Interviewer: The target is a phasin, with this sequence: MATDKAPFEVPEQMRDFAEKSVDQARKAFDDFMSVTQKAISSAEESATAVQSGAADVQKKSLSFAEEHVDAAFKFAQSMVKAKDVEEMMRLQQDFLRGQMEALGEQARDLSDTAAKAAQEAGKAVKP

The starting nanobody is: QVQLQESGGGLVQAGGSLRLSCAVSGSSSPALRMDWYRQAPGKQRELVASLTNYGITIYADSVKGRFTITRDNAKNTVYLQMNSLKPEDTAVYYCHAKFLSDDYVGSTANYWGQGTQVTVSS

Folding the sequences together gives this model.
Amino acid sequence: MATDKAPFEVPEQMRDFAEKSVDQARKAFDDFMSVTQKAISSAEESATAVQSGAADVQKKSLSFAEEHVDAAFKFAQSMVKAKDVEEMMRLQQDFLRGQMEALGEQARDLSDTAAKAAQEAGKAVKP
Amino acid sequence: QVQLQESGGGLVQAGGSLRLSCAVSGSSSPALRMDWYRQAPGKQRELVASLTNYGITIYADSVKGRFTITRDNAKNTVYLQMNSLKPEDTAVYYCHAKFLSDDYVGSTANYWGQGTQVTVSS
């Protein structure tokens, strides 16, 4: 009378694989960021004032990349836990909206940072 | 609900040091970024220092080499060590944090502390 078959067949097996894949990608990203931060710090210690301004632009850009990747991993984790297709579609729409909002804020911030770096470089230019 | 509480402000002589603390409560995940801003009387609020979750730091030119931002994840606290203080550093210092929001996936939320006064006498 009772059945021992699971009611969820495709999403459960794919969820396990996706979850492991997200964890591995997160770890690889964390390792990449650690190496990159150390490289930037080493270059900054050796830099002239002009190179230090360029390093600030690079550090800001990397900070924005971190924010996007963190959001993407949160999105992937949420997709793995989604109960149905409607929730998956809602999560995708929310993620795209959030990414567009972040890009707008980041574009303004990076423009300001680049303008300050250009001003510092201009002070070094001989008339 | 995320709350930020600054402490460590006060009156100090020029050339002295202070350490500001910002304790974070009400979050189950780390911030994307923690910052210190300051606002002197009659001036706009300005970024002083920024620290990302992966350890990238950015400092205002006026404080490079004198101020250091650090984080203690076990205490959920960010610090601003301020050395070689000058009268120009007199301001209200604000802690700021940016988080991934719970409102919807991919959104962010910004939180501010109430501020702590730092006064540097000449």

Designer: All structures and changes in binding discussed here come from computation, not measurement.

Interviewer: Numbering each chain sequentially, what does Ser107Tyr in the binder's CDR3 do?

Designer: It ranks higher and becomes the current lead. Serine only grazes target Gly98, whereas tyrosine lies against Asp94, Arg97 and Gly98, probably filling the space over that helical glycine. Binder Gly106 also gains a backbone hydrogen bond to target Gln99. In exchange, binder Tyr104 leaves target Asp94 and Arg97, and binder Lys98 loses its salt bridge to target Glu105.

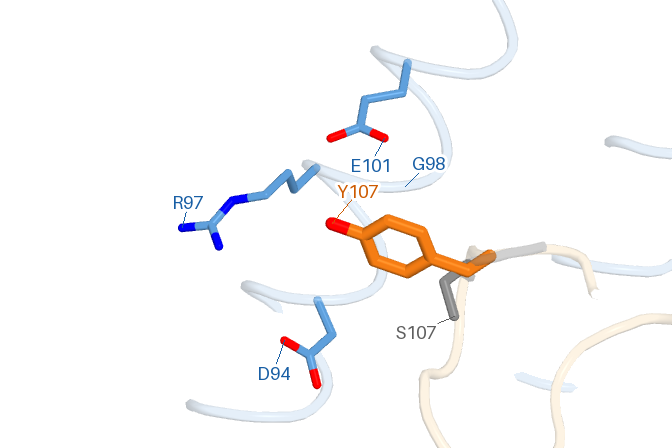
Ser107Tyr, with the old side chain gray, the new one orange, and target Asp94, Arg97, Gly98 and Glu101 blue. These views use one predicted model apiece and draw its polar contacts as dashes; only those that persist from model to model count as bonds in the text.

Interviewer: What about Tyr54Arg in CDR2?

Designer: Predicted binding is improved, and the mutation is kept. Tyrosine touches target Glu66 and Asp70 and hydrogen-bonds to the latter. Arginine forms salt bridges with both, plus a backbone hydrogen bond to Glu66, so a positive charge seems to suit this acidic patch. Binder Ser101 also gains a backbone hydrogen bond to target Lys74.

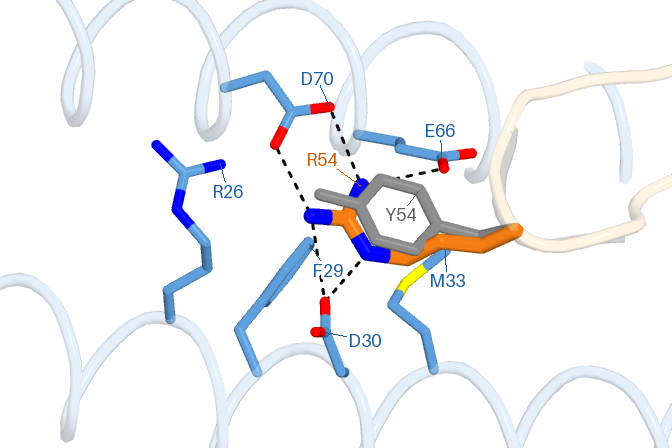
Tyr54Arg near target Asp30, Glu66 and Asp70, with the old binder laid onto the new pose.

Interviewer: How do Thr52Leu, Gly55His, Asp102Leu and Tyr107Arg fare together?

Designer: This mutant ranks far lower and cannot be placed reliably on the target. It removes the side chains behind binder Thr52's hydrogen bond to target Glu66, Asp102's salt bridge to target Lys74, and Tyr107's packing. Those losses may matter, but no single mutation can be blamed.

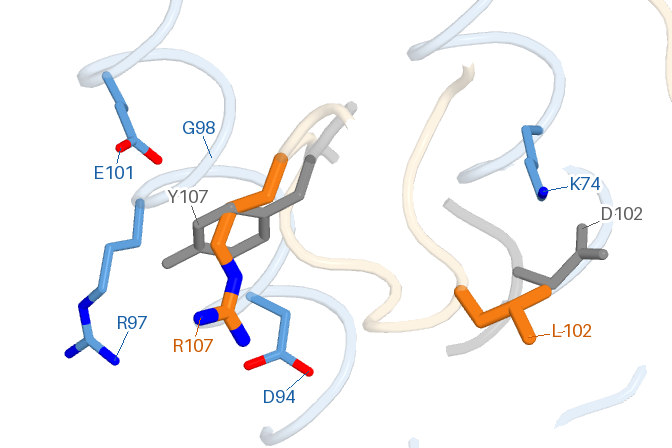
Tyr107Arg and Asp102Leu laid onto the earlier pose, near target Lys74, Asp94 and Arg97.

Interviewer: And Ser101Asp in CDR3?

Designer: Predicted binding is essentially unchanged, so the current lead stays. Either residue bonds to target Lys74 through the backbone, and the added charge makes no new salt bridge.

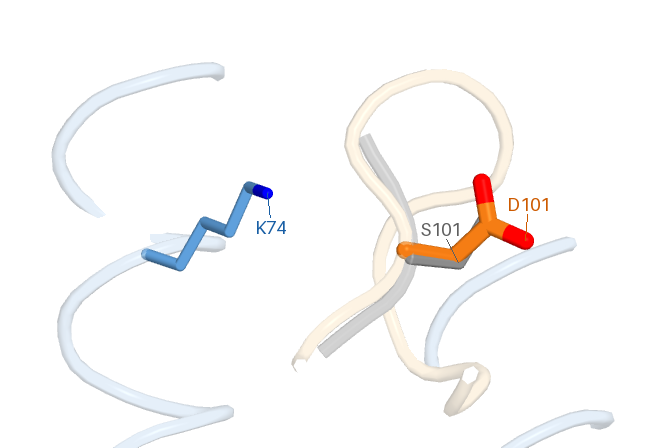
Ser101Asp beside target Lys74.

Interviewer: What happens with Asn53Arg in CDR2?

Designer: It ranks about level and is not adopted. Asparagine only brushes target Glu66, while arginine makes a salt bridge with target Asp70. However, binder Ser101 loses its bond to target Lys74, which may offset the gain.

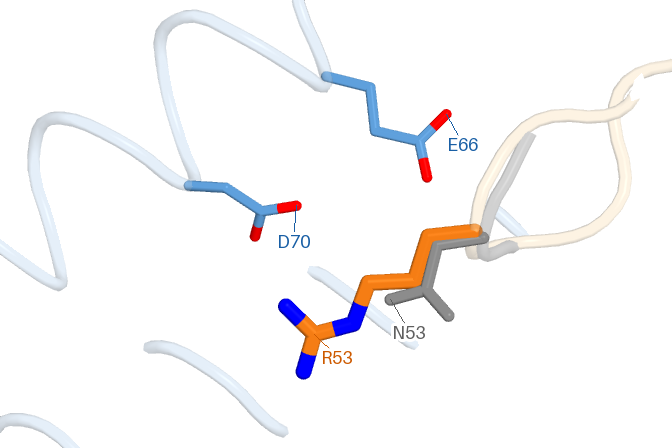
Asn53Arg beside target Glu66 and Asp70.

Interviewer: And Gly55Val, in the same loop?

Designer: That ranks worse, so glycine stays. Neither residue has a lasting contact with the target, so contacts do not explain it. The loop may need a backbone shape that glycine adopts more easily.

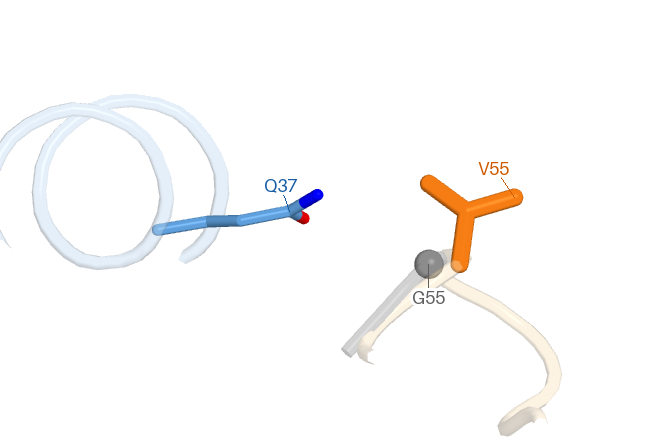
Gly55Val near target Gln37.

Interviewer: What comes of combining Arg54Tyr, Ile56Thr, Tyr107Ser and Ala109Glu?

Designer: Predicted binding is greatly reduced, and the current lead stands. Both earlier gains are undone, taking away Arg54's salt bridges and Tyr107's packing. In CDR2, Thr56 still touches target Leu62 and adds a hydrogen bond to Glu66, but loses isoleucine's contacts with target Lys59 and Ser63. Binder position 109 has no stable partner either way. The individual costs cannot be separated.

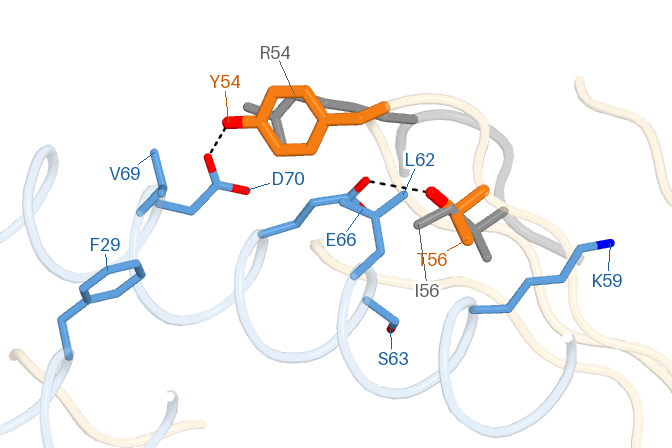
Arg54Tyr and Ile56Thr near target Lys59, Leu62, Ser63, Glu66 and Asp70.

Interviewer: How does Gly106Thr in CDR3 do?

Designer: It ranks far worse and is dropped. The backbone hydrogen bond to target Gln99 disappears. Neighboring binder Val105 also loses its packing against target Phe75 and Leu91 and its backbone bond to Phe95. New contacts from binder Ile56 to target Gln37 and binder Leu100 to target Lys74 do not compensate. A branched side chain probably keeps the loop from sitting close enough.

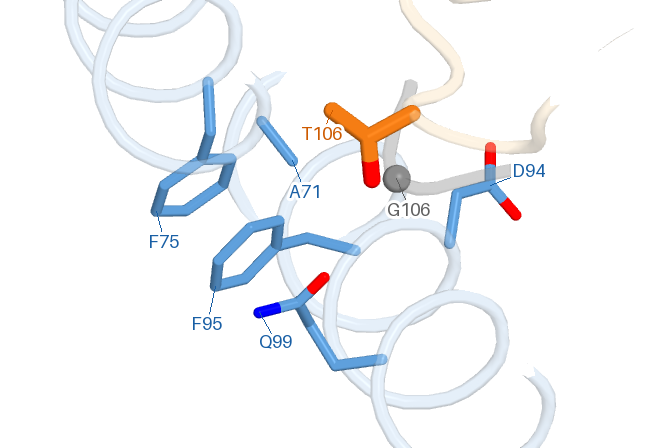
Gly106Thr near target Phe75, Phe95 and Gln99.

Interviewer: What about Tyr107Thr?

Designer: Predicted binding is reduced, so tyrosine remains. Threonine touches target Gly98 but no longer Asp94 or Arg97, and binder Ser101 loses its bond to target Lys74. Like serine, it seems too short to cover this patch.

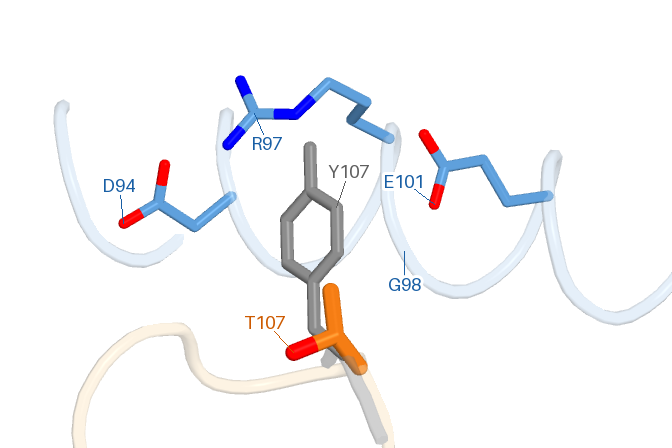
Tyr107Thr beside target Asp94, Arg97, Gly98 and Glu101.

Interviewer: Suppose Ala31Pro, Asn53Leu, Arg54Tyr and Tyr107Ser come together?

Designer: The mutant ranks much lower and is set aside, with no trustworthy bound structure. In the current lead, binder Ala31 and Asn53 make little or no target contact, while Arg54 and Tyr107 are well engaged. The reversions are plausible causes, though this mutant does not isolate them.

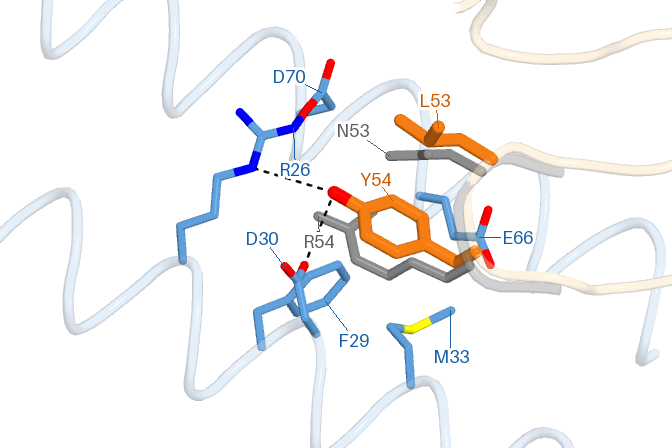
Arg54Tyr and Asn53Leu near target Phe29, Asp30, Glu66 and Asp70.

Interviewer: And Leu32Phe, Lys98Tyr, Leu100Val and Tyr107Trp?

Designer: Predicted binding falls sharply, and none is kept. In the current lead, binder Leu32 rests on target Glu67 and Asp70, Lys98 pairs with target Glu67, and Leu100 lies against target Asp70, Ala71 and Lys74. Changing all these along with Tyr107 may spoil the fit, but the mutant's placement is too uncertain to say how.

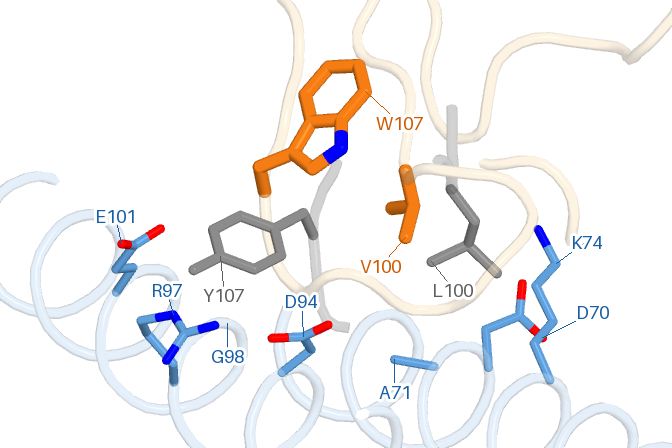
Tyr107Trp and Leu100Val near target Asp70, Ala71, Lys74, Asp94 and Arg97.

Interviewer: What does Thr57Ser in CDR2 do?

Designer: The ranking hardly moves, and threonine stays. Both residues make a backbone hydrogen bond to target Lys59, so threonine's extra methyl group appears to matter little.

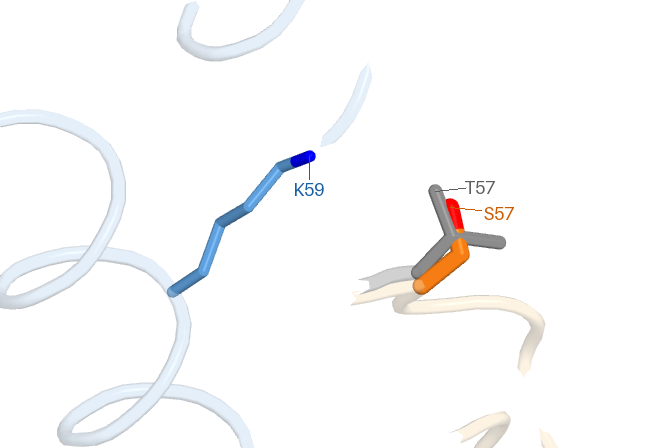
Thr57Ser beside target Lys59.

Interviewer: How about Leu32Ile in CDR1?

Designer: Predicted binding is about the same, and leucine is retained. Isoleucine keeps the contact with target Glu67 but not Asp70. Binder Arg33 loses its salt bridge to target Glu67, and binder Ser101 its bond to target Lys74. A similar hydrophobic side chain seems tolerated, though the contacts do not show why these losses cost so little.

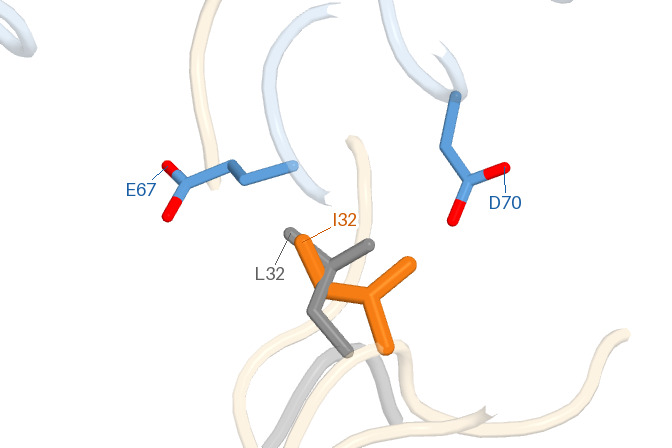
Leu32Ile beside target Glu67 and Asp70.

Interviewer: What of Ala31Pro, Thr52Ser, Asn53Arg and Ser101Asp together?

Designer: This mutant ranks better, and all four pass into the current lead. Binder Arg53 both lies against target Asp70 and forms a salt bridge with it. Binder Ser52 keeps the hydrogen bond to target Glu66 but gives up packing against Ser63. Binder Asp101 preserves the backbone bond to target Lys74, and Pro31, like alanine, has no stable target contact. Asn53Arg and Ser101Asp are each neutral alone, so the gain may come from the other mutations or from the combination.

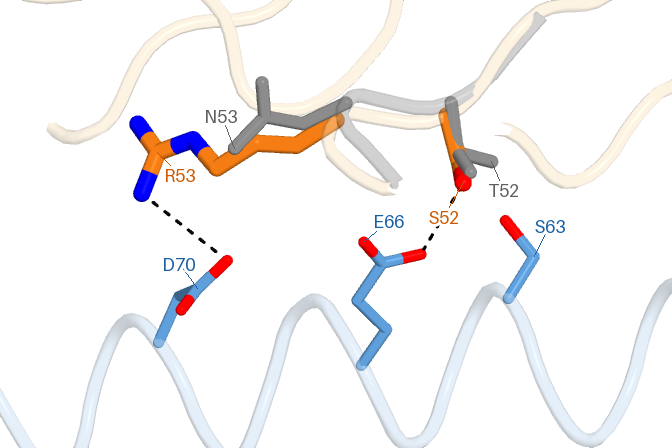
Thr52Ser and Asn53Arg beside target Ser63, Glu66 and Asp70.

Interviewer: And Leu32Lys in CDR1?

Designer: It ranks far lower, so leucine stays. Lysine might seem a natural partner for target Glu67 and Asp70, yet it settles against neither, and leucine's packing is lost. Binder Arg53 also stops packing against target Asp70. Given that isoleucine is tolerated, this position appears to need nonpolar bulk more than an opposite charge.

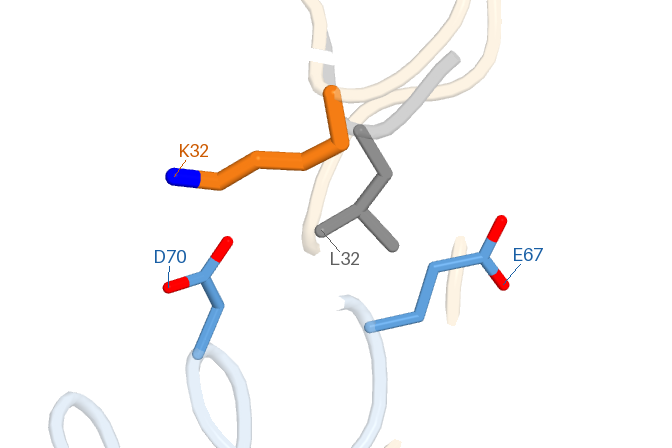
Leu32Lys near target Glu67 and Asp70.

Interviewer: Which design ranks best overall?

Designer: The one carrying Ala31Pro, Thr52Ser, Asn53Arg, Tyr54Arg, Ser101Asp and Ser107Tyr. It ranks far higher than the start, and its interface is predicted with confidence. Its sequence is: QVQLQESGGGLVQAGGSLRLSCAVSGSSSPPLRMDWYRQAPGKQRELVASLSRRGITIYADSVKGRFTITRDNAKNTVYLQMNSLKPEDTAVYYCHAKFLDDDYVGYTANYWGQGTQVTVSS

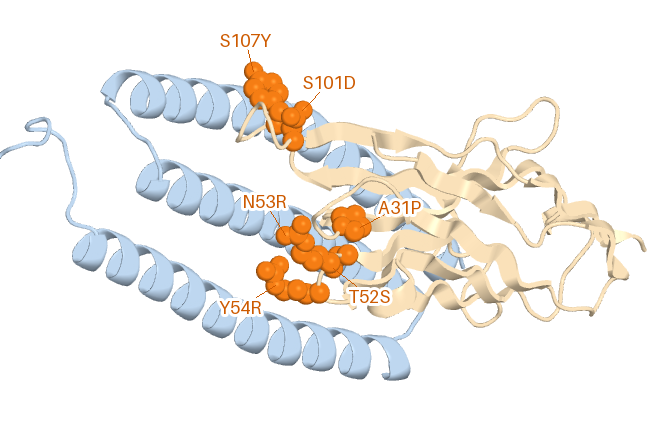
The final complex, with the target pale blue, the binder pale orange, and side chains that differ from the start as orange spheres.

Interviewer: So what does this target want from a binder?

Designer: The predictions favor well-placed positive charges against its acidic helical surface: binder Arg54 at target Asp30, Glu66 and Asp70, Arg53 at target Asp70, and Arg33 and Lys98 at target Glu67. A small hydroxyl side chain at binder position 52 bonds to target Glu66, while binder Lys64 and Asp102 pair with target Asp56 and Lys74, respectively.

They also favor aliphatic packing from binder Leu32, Ile56, Ile58, Leu100 and Val105, the last reaching target Phe75 and Leu91, and a tyrosine at binder position 107 spanning target Asp94, Arg97 and Gly98.

On the binder, they argue against lysine at 32, a small side chain at 107, and branched replacements for Gly55 or Gly106. Charge appears to help only where the side chain reaches a partner without sacrificing packing.